# Substitutions in a minibinder against SdhE

The target is the FAD assembly factor SdhE from Alphaproteobacteria.

Target sequence: MINYKNNLKKKILFRLIYTGTKESDILFKKYFINKIEDFNLEELNTIIQILSEFSDTEILSLLKKETINNKYDSFINKIIEK

Starting minibinder sequence: SGEFSRILALMEAFLKAMIENPRIRSLIERAISLIREFEDVERNSGDQVALASLRRQIQATKAELRVAHENQ

Here is the predicted structure of the unmutated complex.
Amino acid sequence: MINYKNNLKKKILFRLIYTGTKESDILFKKYFINKIEDFNLEELNTIIQILSEFSDTEILSLLKKETINNKYDSFINKIIEK
Amino acid sequence: SGEFSRILALMEAFLKAMIENPRIRSLIERAISLIREFEDVERNSGDQVALASLRRQIQATKAELRVAHENQ
């Protein structure tokens, strides 16, 4: 139970080790890494889906609100606001 | 705000996630120690030879961590 949530956190953190730009480093730190302990299980699963479906550039564009994805727009707005 | 700020935040977050693999945990702890030493040298002396050596060790530790994760 606790181990499953930690496994999701670990997957997310390993994915974020190898990002490629200074801007993505800043925003991924701000919105994912620094908040990793605050996400619930549903949110962690949604983050994993986003990280698996999109490139770093696409995720950066979503976080900057330069593009909108209908499936994830509500979630993106929530993590940016909090 | 430093060169390794994101990697330090990542490694600290890994420790909170309670990494169970002892090899991976050891590499995370090494990375943190090296980055903090880098910051201390940068702040206190700016010794460029020491900084270059620490940078190489940090990159090597990241590479070992990648291999250890992939072999897990």
């Amino acid at each position: 139970m606790i181990n499953y949530k930690n496994n999701l956190k670990k997957k997310i953190l390993f994915r974020l080790i190898y990002t490629g730009t200074k801007e993505s480093d800043i925003l991924f730190k701000k919105y994912f890494i620094n908040k990793i302990e605050d996400f619930n299980l549903e949110e962690l699963n949604t983050i994993i889906q986003i990280l698996s479906e999109f490139s770093d550039t696409e995720i950066l564009s979503l976080l900057k609100k330069e593009t909108i994805n209908n499936k994830y727009d509500s979630f993106i707005n929530k993590i940016i606001e909090k | 705000s430093g060169e390794f700020s994101r990697i330090l935040a990542l490694m600290e977050a890994f420790l909170k996630a309670m990494i169970e693999n002892p090899r991976i945990r050891s590499l995370i702890e090494r990375a943190i120690s090296l980055i903090r030493e880098f910051e201390d040298v940068e702040r206190n002396s700016g010794d460029q030879v020491a900084l270059a050596s620490l940078r190489r060790q940090i990159q090597a530790t990241k590479a070992e961590l990648r291999v250890a994760h992939e072999n897990q």

All structures and binding effects described here come from computation, not from experiment.

## Step 1: serine 5 to leucine, phenylalanine 14 to glutamate

Problem: What happens when the binder's first helix trades a hydroxyl for a hydrophobic group and a ring for an acid?

Solution: Predicted binding is weaker, and the variant has no reliable placement. Binder Ser5 originally hydrogen-bonds to target Lys29, while binder Phe14 rests against target Lys10, Leu13, Phe14 and Ile17. Leucine cannot make that bond, and glutamate probably suits the largely hydrophobic patch poorly, so either could be responsible.

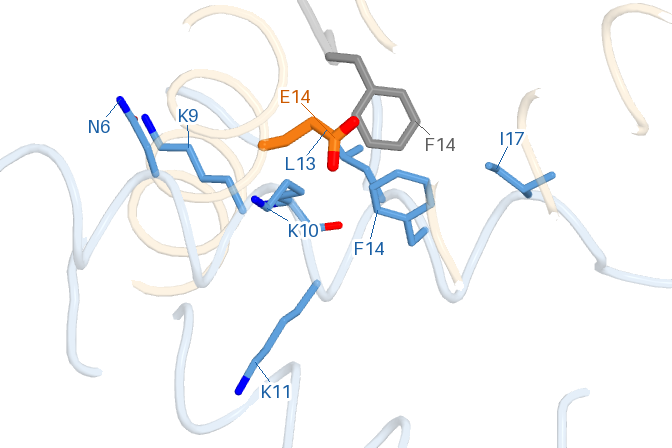
Phenylalanine 14 to glutamate, overlaid on the earlier pose near target Lys10, Leu13, Phe14 and Ile17, with the old side chain gray, the new one orange and target residues blue. The close-ups each come from a single predicted structure, whose polar contacts are dashed; only those that persist from model to model count as bonds in the text.

## Step 2: leucine 10 to alanine

Problem: How does the starting design respond to a shorter side chain midway along its first helix?

Solution: It becomes a poorer predicted binder. Binder Leu10 lies against target Leu13, Leu16, Ile17 and Ile33. In this sequence, alanine may leave too much of that surface uncovered, although the variant's position is too uncertain to tell.

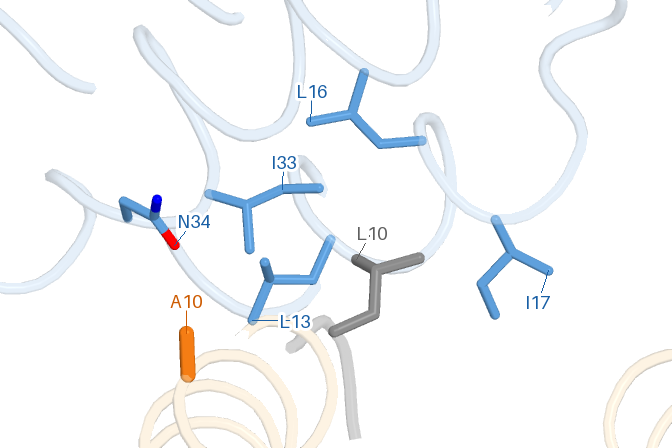
Leucine 10 to alanine, overlaid on the earlier pose near target Leu13, Leu16, Ile17 and Ile33.

## Step 3: alanine 9 to valine, glutamine 72 to glycine

Problem: What follows from a branched residue in the first helix and glycine at the binder's end?

Solution: Predicted binding is about the same, and neither substitution is kept. Binder Ala9 touches target Lys29, whereas Val9 has no lasting contact, nor does either residue at position 72. The binder shifts: its Ser5 leaves target Lys29 for Thr19 and Gly20, and its Arg6 loses hydrogen bonds to the backbone of target Leu16 and Ile17. Gains and losses may cancel.

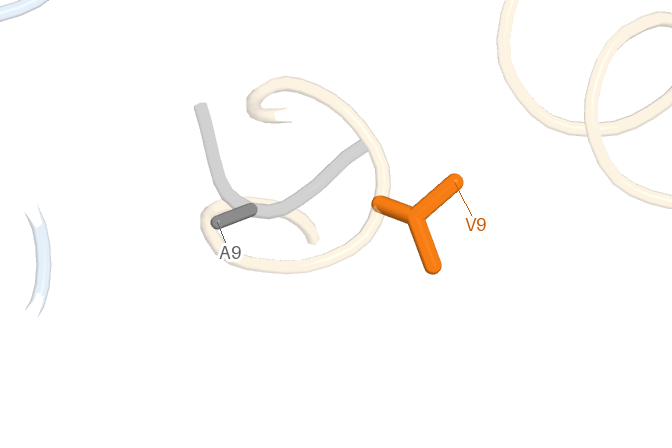
Alanine 9 to valine, with the old binder overlaid on the new pose and no target residue near enough to draw.

## Step 4: serine 5 to tyrosine, arginine 66 to phenylalanine

Problem: What do added aromatic rings in the first and third helices do?

Solution: The variant is expected to be a weaker binder, with no dependable pose. In the working design, Ser5 bonds to target Lys29 and Arg66 leans on target Tyr18. Tyrosine may be too bulky, or phenylalanine a poor stand-in for flexible arginine; this step cannot separate the two.

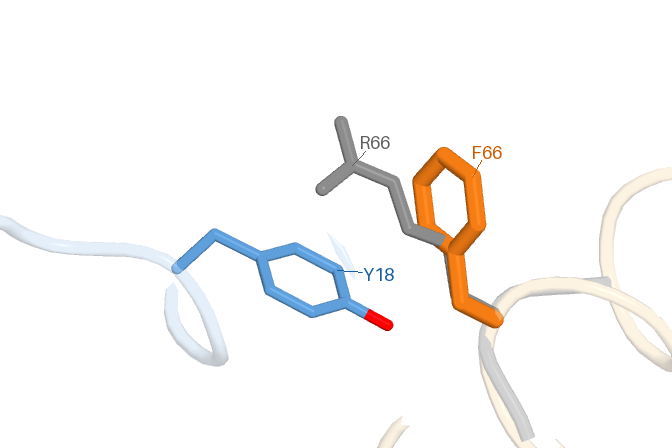
Arginine 66 to phenylalanine, overlaid on the earlier pose beside target Tyr18.

## Step 5: histidine 69 to methionine

Problem: How does a flexible chain compare with a ring late in the third helix?

Solution: Predicted binding is weaker. Binder His69 sits against target Phe14, and a flat ring may fit that aromatic neighbor better than methionine does. The new contacts cannot be assigned reliably.

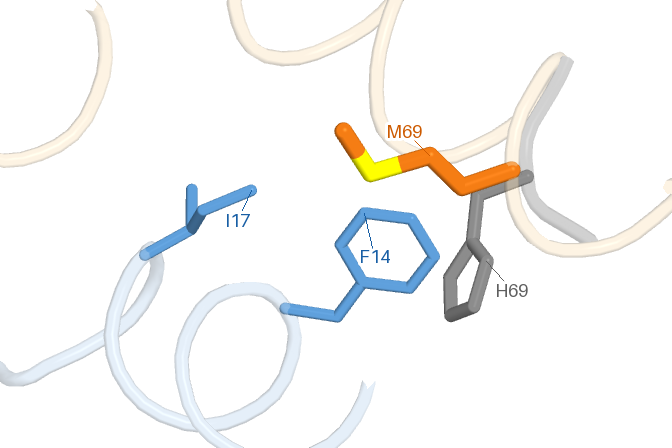
Histidine 69 to methionine beside target Phe14 and Ile17.

## Step 6: phenylalanine 14 to histidine

Problem: What is the effect of a smaller, more polar ring at binder position 14?

Solution: The result is a poorer predicted binder whose placement is unresolved. Since the original phenylalanine meets target Leu13, Phe14 and Ile17, this single substitution suggests that the position prefers a nonpolar side chain.

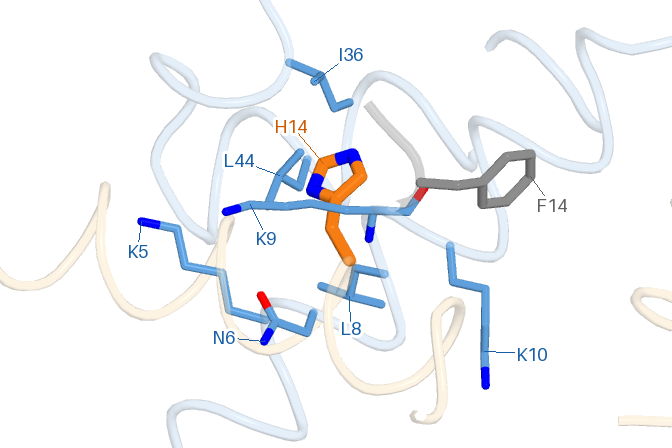
Phenylalanine 14 to histidine, overlaid on the earlier pose, with target residues including Asn6, Lys9 and Lys10.

## Step 7: lysine 62 to tyrosine

Problem: What comes of exchanging a positive charge in the third helix for an aromatic ring?

Solution: Binding is predicted to be weaker. Binder Lys62 only grazes target Tyr18, and the variant has no trustworthy pose, so the contacts do not explain the loss.

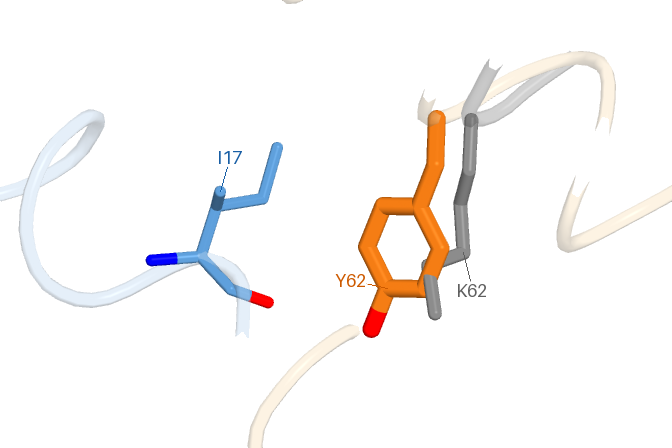
Lysine 62 to tyrosine near target Ile17.

## Step 8: leucine 10 to arginine, arginine 66 to glutamate

Problem: How does the binder fare with one charge added and another reversed?

Solution: It is expected to bind more weakly and cannot be placed with confidence. Arginine brings charge to where binder Leu10 meets target Leu13, Leu16, Ile17 and Ile33, and glutamate shortens the side chain that meets target Tyr18. Either could plausibly disturb packing.

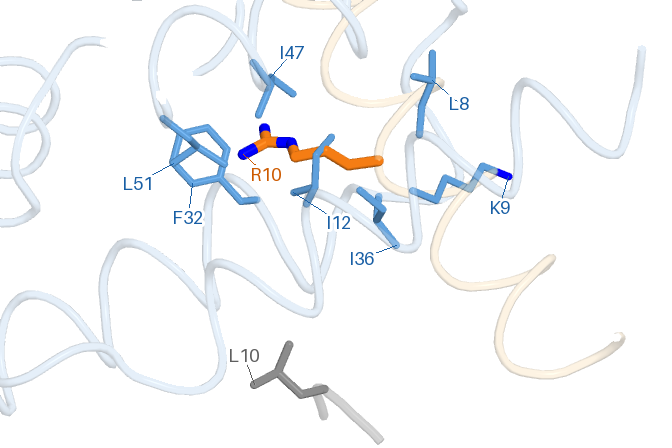
Leucine 10 to arginine, overlaid on the earlier pose, with target residues including Leu8, Ile12, Phe32 and Ile36.

## Step 9: serine 5 to glutamate, alanine 9 to glutamine

Problem: What do longer polar side chains, one helical turn apart, change?

Solution: They make a poorer predicted binder, so the starting sequence remains the working design. Binder Ser5 and Ala9 both contact target Lys29. Glutamate could in principle pair with that lysine, but no clear binding arrangement emerges. Small residues may simply fit here more easily.

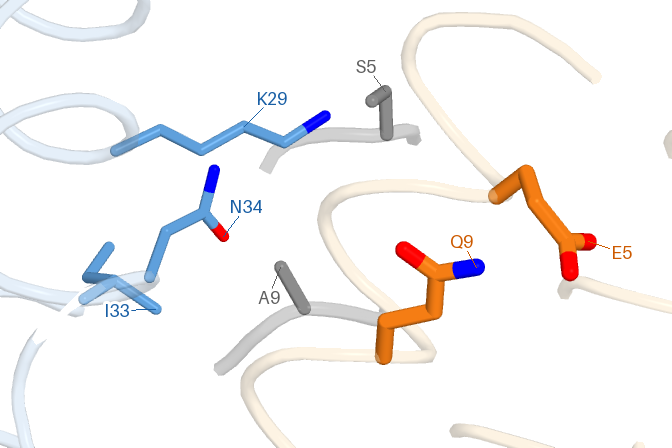
Serine 5 to glutamate and alanine 9 to glutamine, overlaid on the earlier pose near target Lys29, Ile33 and Asn34.

## Step 10: phenylalanine 14 to leucine, alanine 17 to asparagine

Problem: What results from a smaller hydrophobic residue and a new amide toward the first helix's end?

Solution: Predicted binding is stronger, and this becomes the working design. Binder Leu14 keeps the contacts with target Lys10, Leu13 and Phe14 but gives up Ile17. Where the backbone of binder Ala17 bonds to target Asn6, Asn17 instead lies against target Lys9 and Lys10 and hydrogen-bonds to Glu37.

Binder Arg6 also gains a hydrogen bond to target Thr19, and binder Ile19 reaches target Phe14. The broader contact may explain the gain, but neither substitution can be credited alone.

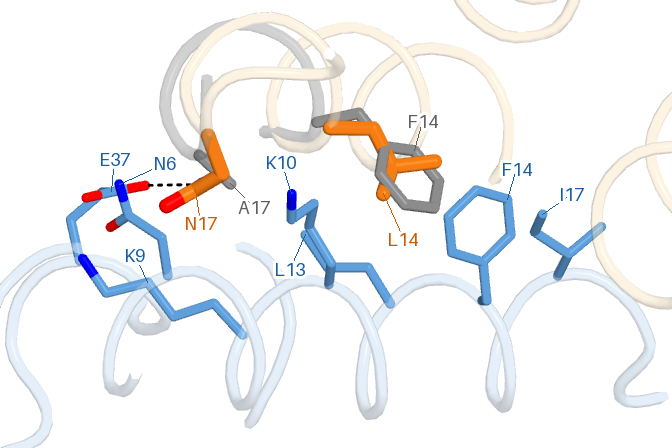
Phenylalanine 14 to leucine and alanine 17 to asparagine near target Lys9, Lys10, Leu13, Phe14 and Glu37.

## Step 11: asparagine 17 to arginine, lysine 62 to tyrosine

Problem: What if the new working design gains a positive charge in its first helix and loses one in its third?

Solution: It is a poorer predicted binder. Binder Arg17 forms a salt bridge with target Glu37 and a hydrogen bond with Asn6, but sits near the like charge of Lys9. Binder Tyr62 meets target Ile17, abandoning the packing and backbone hydrogen bond that Lys62 now makes with target Tyr18.

Binder Leu65 gains target Ile17, yet binder Arg66 loses its backbone bond to Tyr18, and binder Leu14 leaves target Lys10. Repulsion and lost contacts may outweigh the salt bridge.

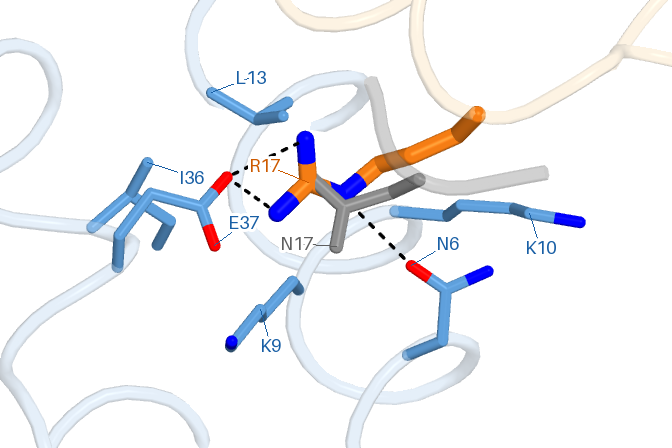
Asparagine 17 to arginine near target Asn6, Lys9, Lys10 and Glu37.

## Step 12: arginine 6 to serine, methionine 11 to valine

Problem: What happens when two long side chains in the first helix are shortened?

Solution: Predicted binding is far weaker, with no settled pose. Binder Arg6 forms a salt bridge with target Asp25, hydrogen-bonds to Thr19 and the Leu16 backbone, and touches Ile33. Binder Met11 covers target Ile17. Serine lacks the reach and charge for arginine's network, a likely cause, though valine may contribute.

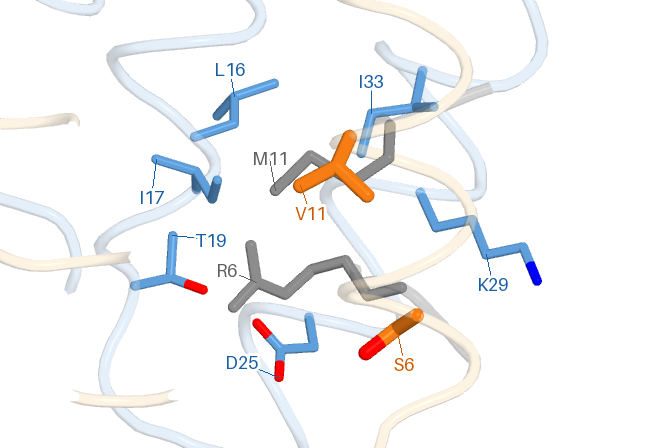
Arginine 6 to serine and methionine 11 to valine near target Leu16, Ile17, Thr19 and Asp25.

## Step 13: lysine 16 to methionine

Problem: How does an uncharged chain of similar length perform at binder position 16?

Solution: Predicted binding is essentially unchanged, and lysine stays. Binder Lys16 only brushes target Glu37. Met16 settles against it, and binder Asn17 gains a hydrogen bond to target Lys9. Extra contacts evidently need not bring an advantage.

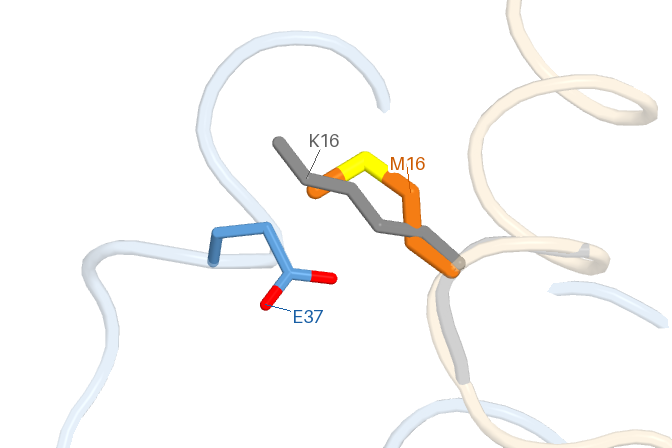
Lysine 16 to methionine beside target Glu37.

## Step 14: leucine 10 to tryptophan

Problem: What does a much larger hydrophobic side chain do at binder position 10?

Solution: The variant is expected to be a far weaker binder. Leucine already touches target Leu13, Leu16, Ile17 and Ile33, so tryptophan's rigid double ring probably lacks room. No reliable pose is available to confirm this.

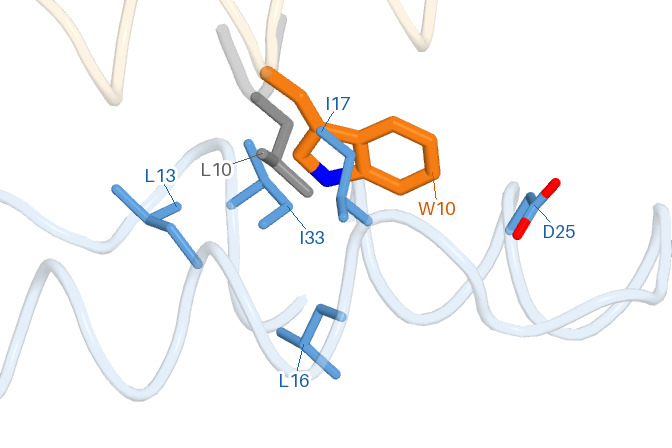
Leucine 10 to tryptophan among target Leu13, Leu16, Ile17 and Ile33.

## Step 15: arginine 6 to lysine, asparagine 17 to tryptophan

Problem: What follows when a charge-preserving substitution accompanies a bulky new ring?

Solution: Predicted binding is comparable, and the working design stands. Binder Lys6 preserves the salt bridge to target Asp25 and the bonds to Leu16 and Thr19, suggesting that either long, positive side chain serves. Binder Trp17 lies against target Asn6, Lys9, Lys10 and Glu37. That packing may offset the hydrogen bonds lost between position 17 and Glu37, and between the binder's Met18 backbone and Lys10.

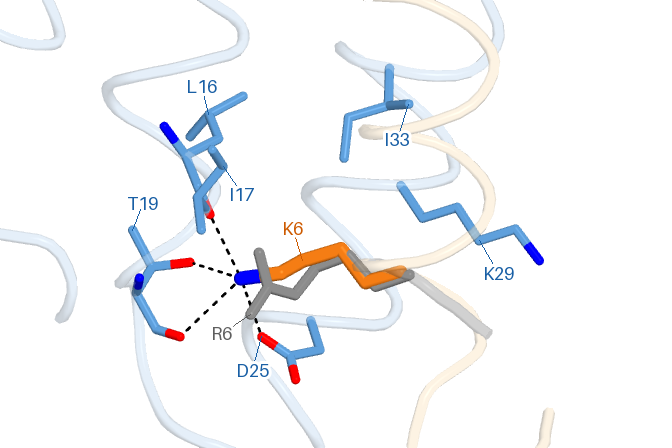
Arginine 6 to lysine near target Leu16, Thr19, Asp25, Lys29 and Ile33.

## Step 16: serine 5 to glutamine, asparagine 17 to glutamate

Problem: How do an amide and an acid at opposite ends of the first helix fare?

Solution: They give a much poorer predicted binder. Binder Gln5 loses serine's hydrogen bond to target Lys29. Binder Glu17 still meets target Lys9 and Lys10, but places a negative charge near Glu37, asparagine's bonding partner. The binder's Met18 backbone also loses its bond to Lys10. Repulsion probably compounds the missing bonds.

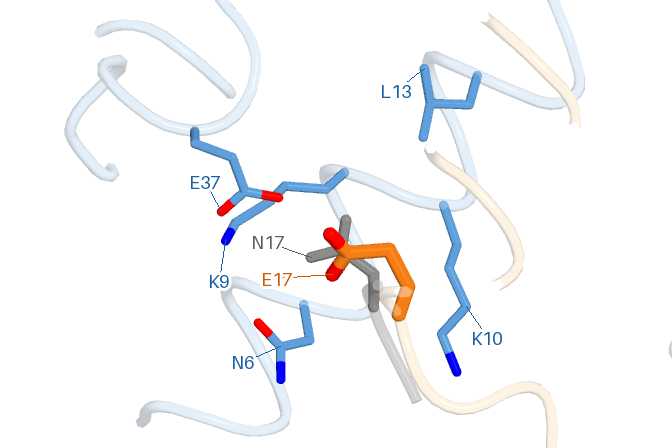
Asparagine 17 to glutamate near target Lys9, Lys10 and Glu37.

## Step 17: alanine 13 to glutamate, leucine 14 to isoleucine

Problem: What is the effect of placing an acid next to an isomer of leucine?

Solution: Predicted binding is much weaker, and the binder's location becomes uncertain. Binder Ala13 and Leu14 both rest on target Leu13. Glutamate may force bulk and charge against that hydrophobic residue, while isoleucine, branching nearer the backbone, may pack differently. Their shares of the loss are unknown.

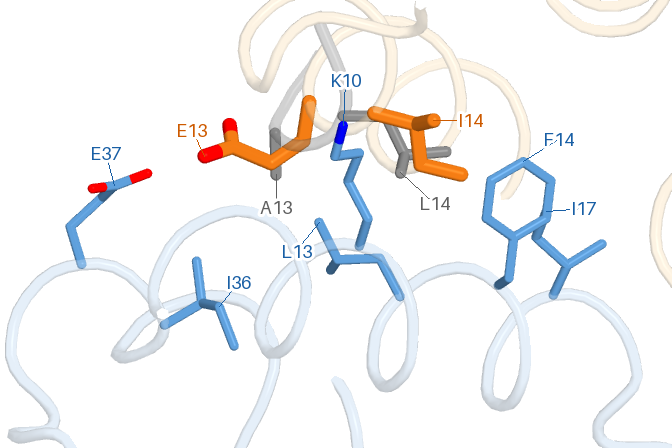
Alanine 13 to glutamate and leucine 14 to isoleucine near target Lys10, Leu13, Phe14 and Glu37.

## Step 18: leucine 10 to alanine

Problem: What does this substitution do in the working design, which carries Leu14 and Asn17?

Solution: Predicted binding is far stronger, and alanine is carried forward. Binder Ala10 retains target Ile17 and Ile33 but no longer reaches Leu13 or Leu16. Binder Met18 now lies against target Lys9, Lys10 and Leu13, while binder Asn17 leaves those lysines and binder Arg6 loses a hydrogen bond to target Thr19.

The smaller residue may let the helix settle differently. The same substitution weakens predicted binding in step 2, so its effect depends on binder position 14, 17 or both.

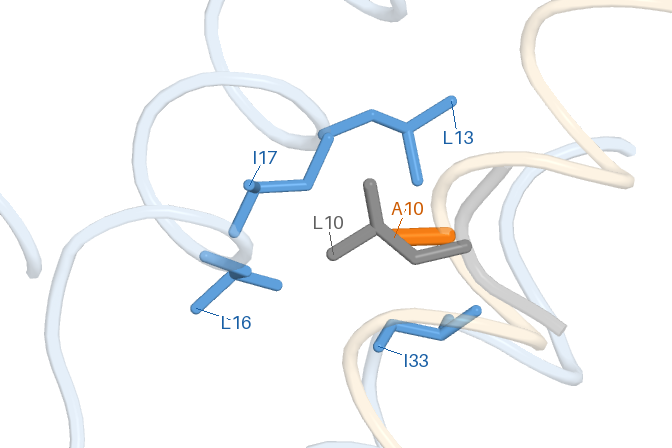
Leucine 10 to alanine among target Leu13, Leu16, Ile17 and Ile33.

## Step 19: asparagine 17 to leucine, methionine 18 to glycine

Problem: What happens with leucine ending the first helix and glycine beginning the loop?

Solution: The variant is a better predicted binder, and both substitutions are kept. Binder Asn17 by now only skims target Asn6, whereas Leu17 lies along target Lys9 and Lys10. Binder Gly18 gives up methionine's packing but bonds to Lys10 through its backbone.

Binder Arg6 gains a bond to the target's Ile17 backbone and binder Ile24 meets target Phe14, while binder Ile7 and Ala10 lose Ile17. Leucine may suit the lysines' hydrocarbon stems while glycine eases the turn, but neither is tested alone.

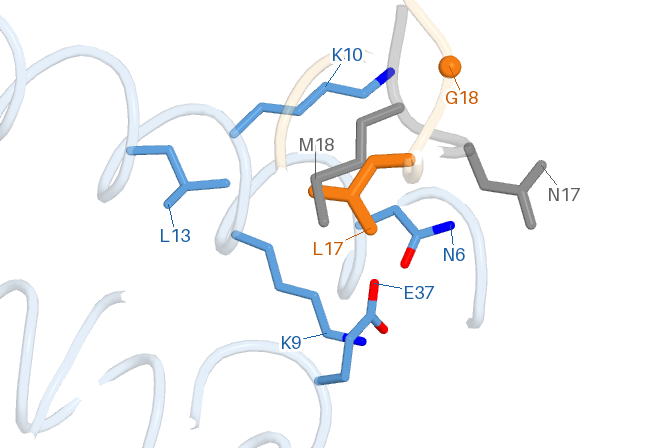
Asparagine 17 to leucine and methionine 18 to glycine near target Asn6, Lys9, Lys10 and Leu13.

## The resulting design

The design from step 19 is the best overall and is expected to be a far stronger binder than the start. It carries leucine 10 to alanine, phenylalanine 14 to leucine, alanine 17 to leucine and methionine 18 to glycine.

Final sequence: SGEFSRILAAMEALLKLGIENPRIRSLIERAISLIREFEDVERNSGDQVALASLRRQIQATKAELRVAHENQ

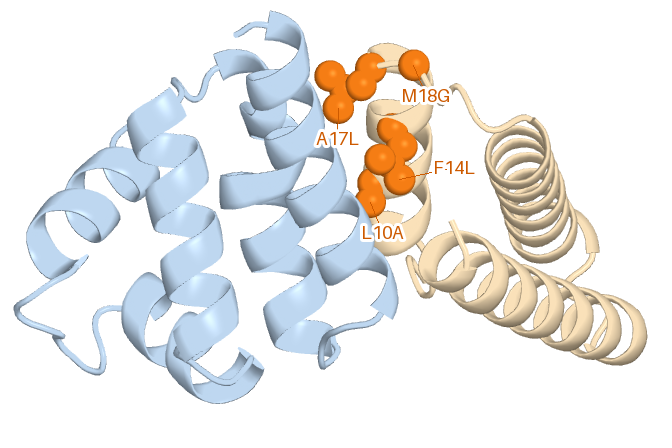
The whole final complex, with the target pale blue, the binder pale orange and side chains that differ from the start as orange spheres.

## What SdhE wants from a binder

The predictions favor an interface carried mainly by the binder's first helix. Position 6 suits arginine or lysine, reaching target Asp25 and the backbone of Leu16 and Thr19. Position 14 suits a nonpolar residue such as leucine against target Leu13 and Phe14. Small residues are favored at positions 5 and 9, beside target Lys29, and at 13, against target Leu13. Alanine at 10 is favored only after the changes at 14 and 17, and binder Leu17 and Gly18 together suit target Lys9 and Lys10.

In the third helix, the predictions favor keeping Lys62 and Arg66 against target Tyr18, and His69 against target Phe14. They argue against tryptophan at binder position 10 and polar residues at 14. Less certainly, because the substitutions come in pairs, they also discourage shortening position 6, adding charge at 10 or 13, and placing an acid at 17 beside target Glu37.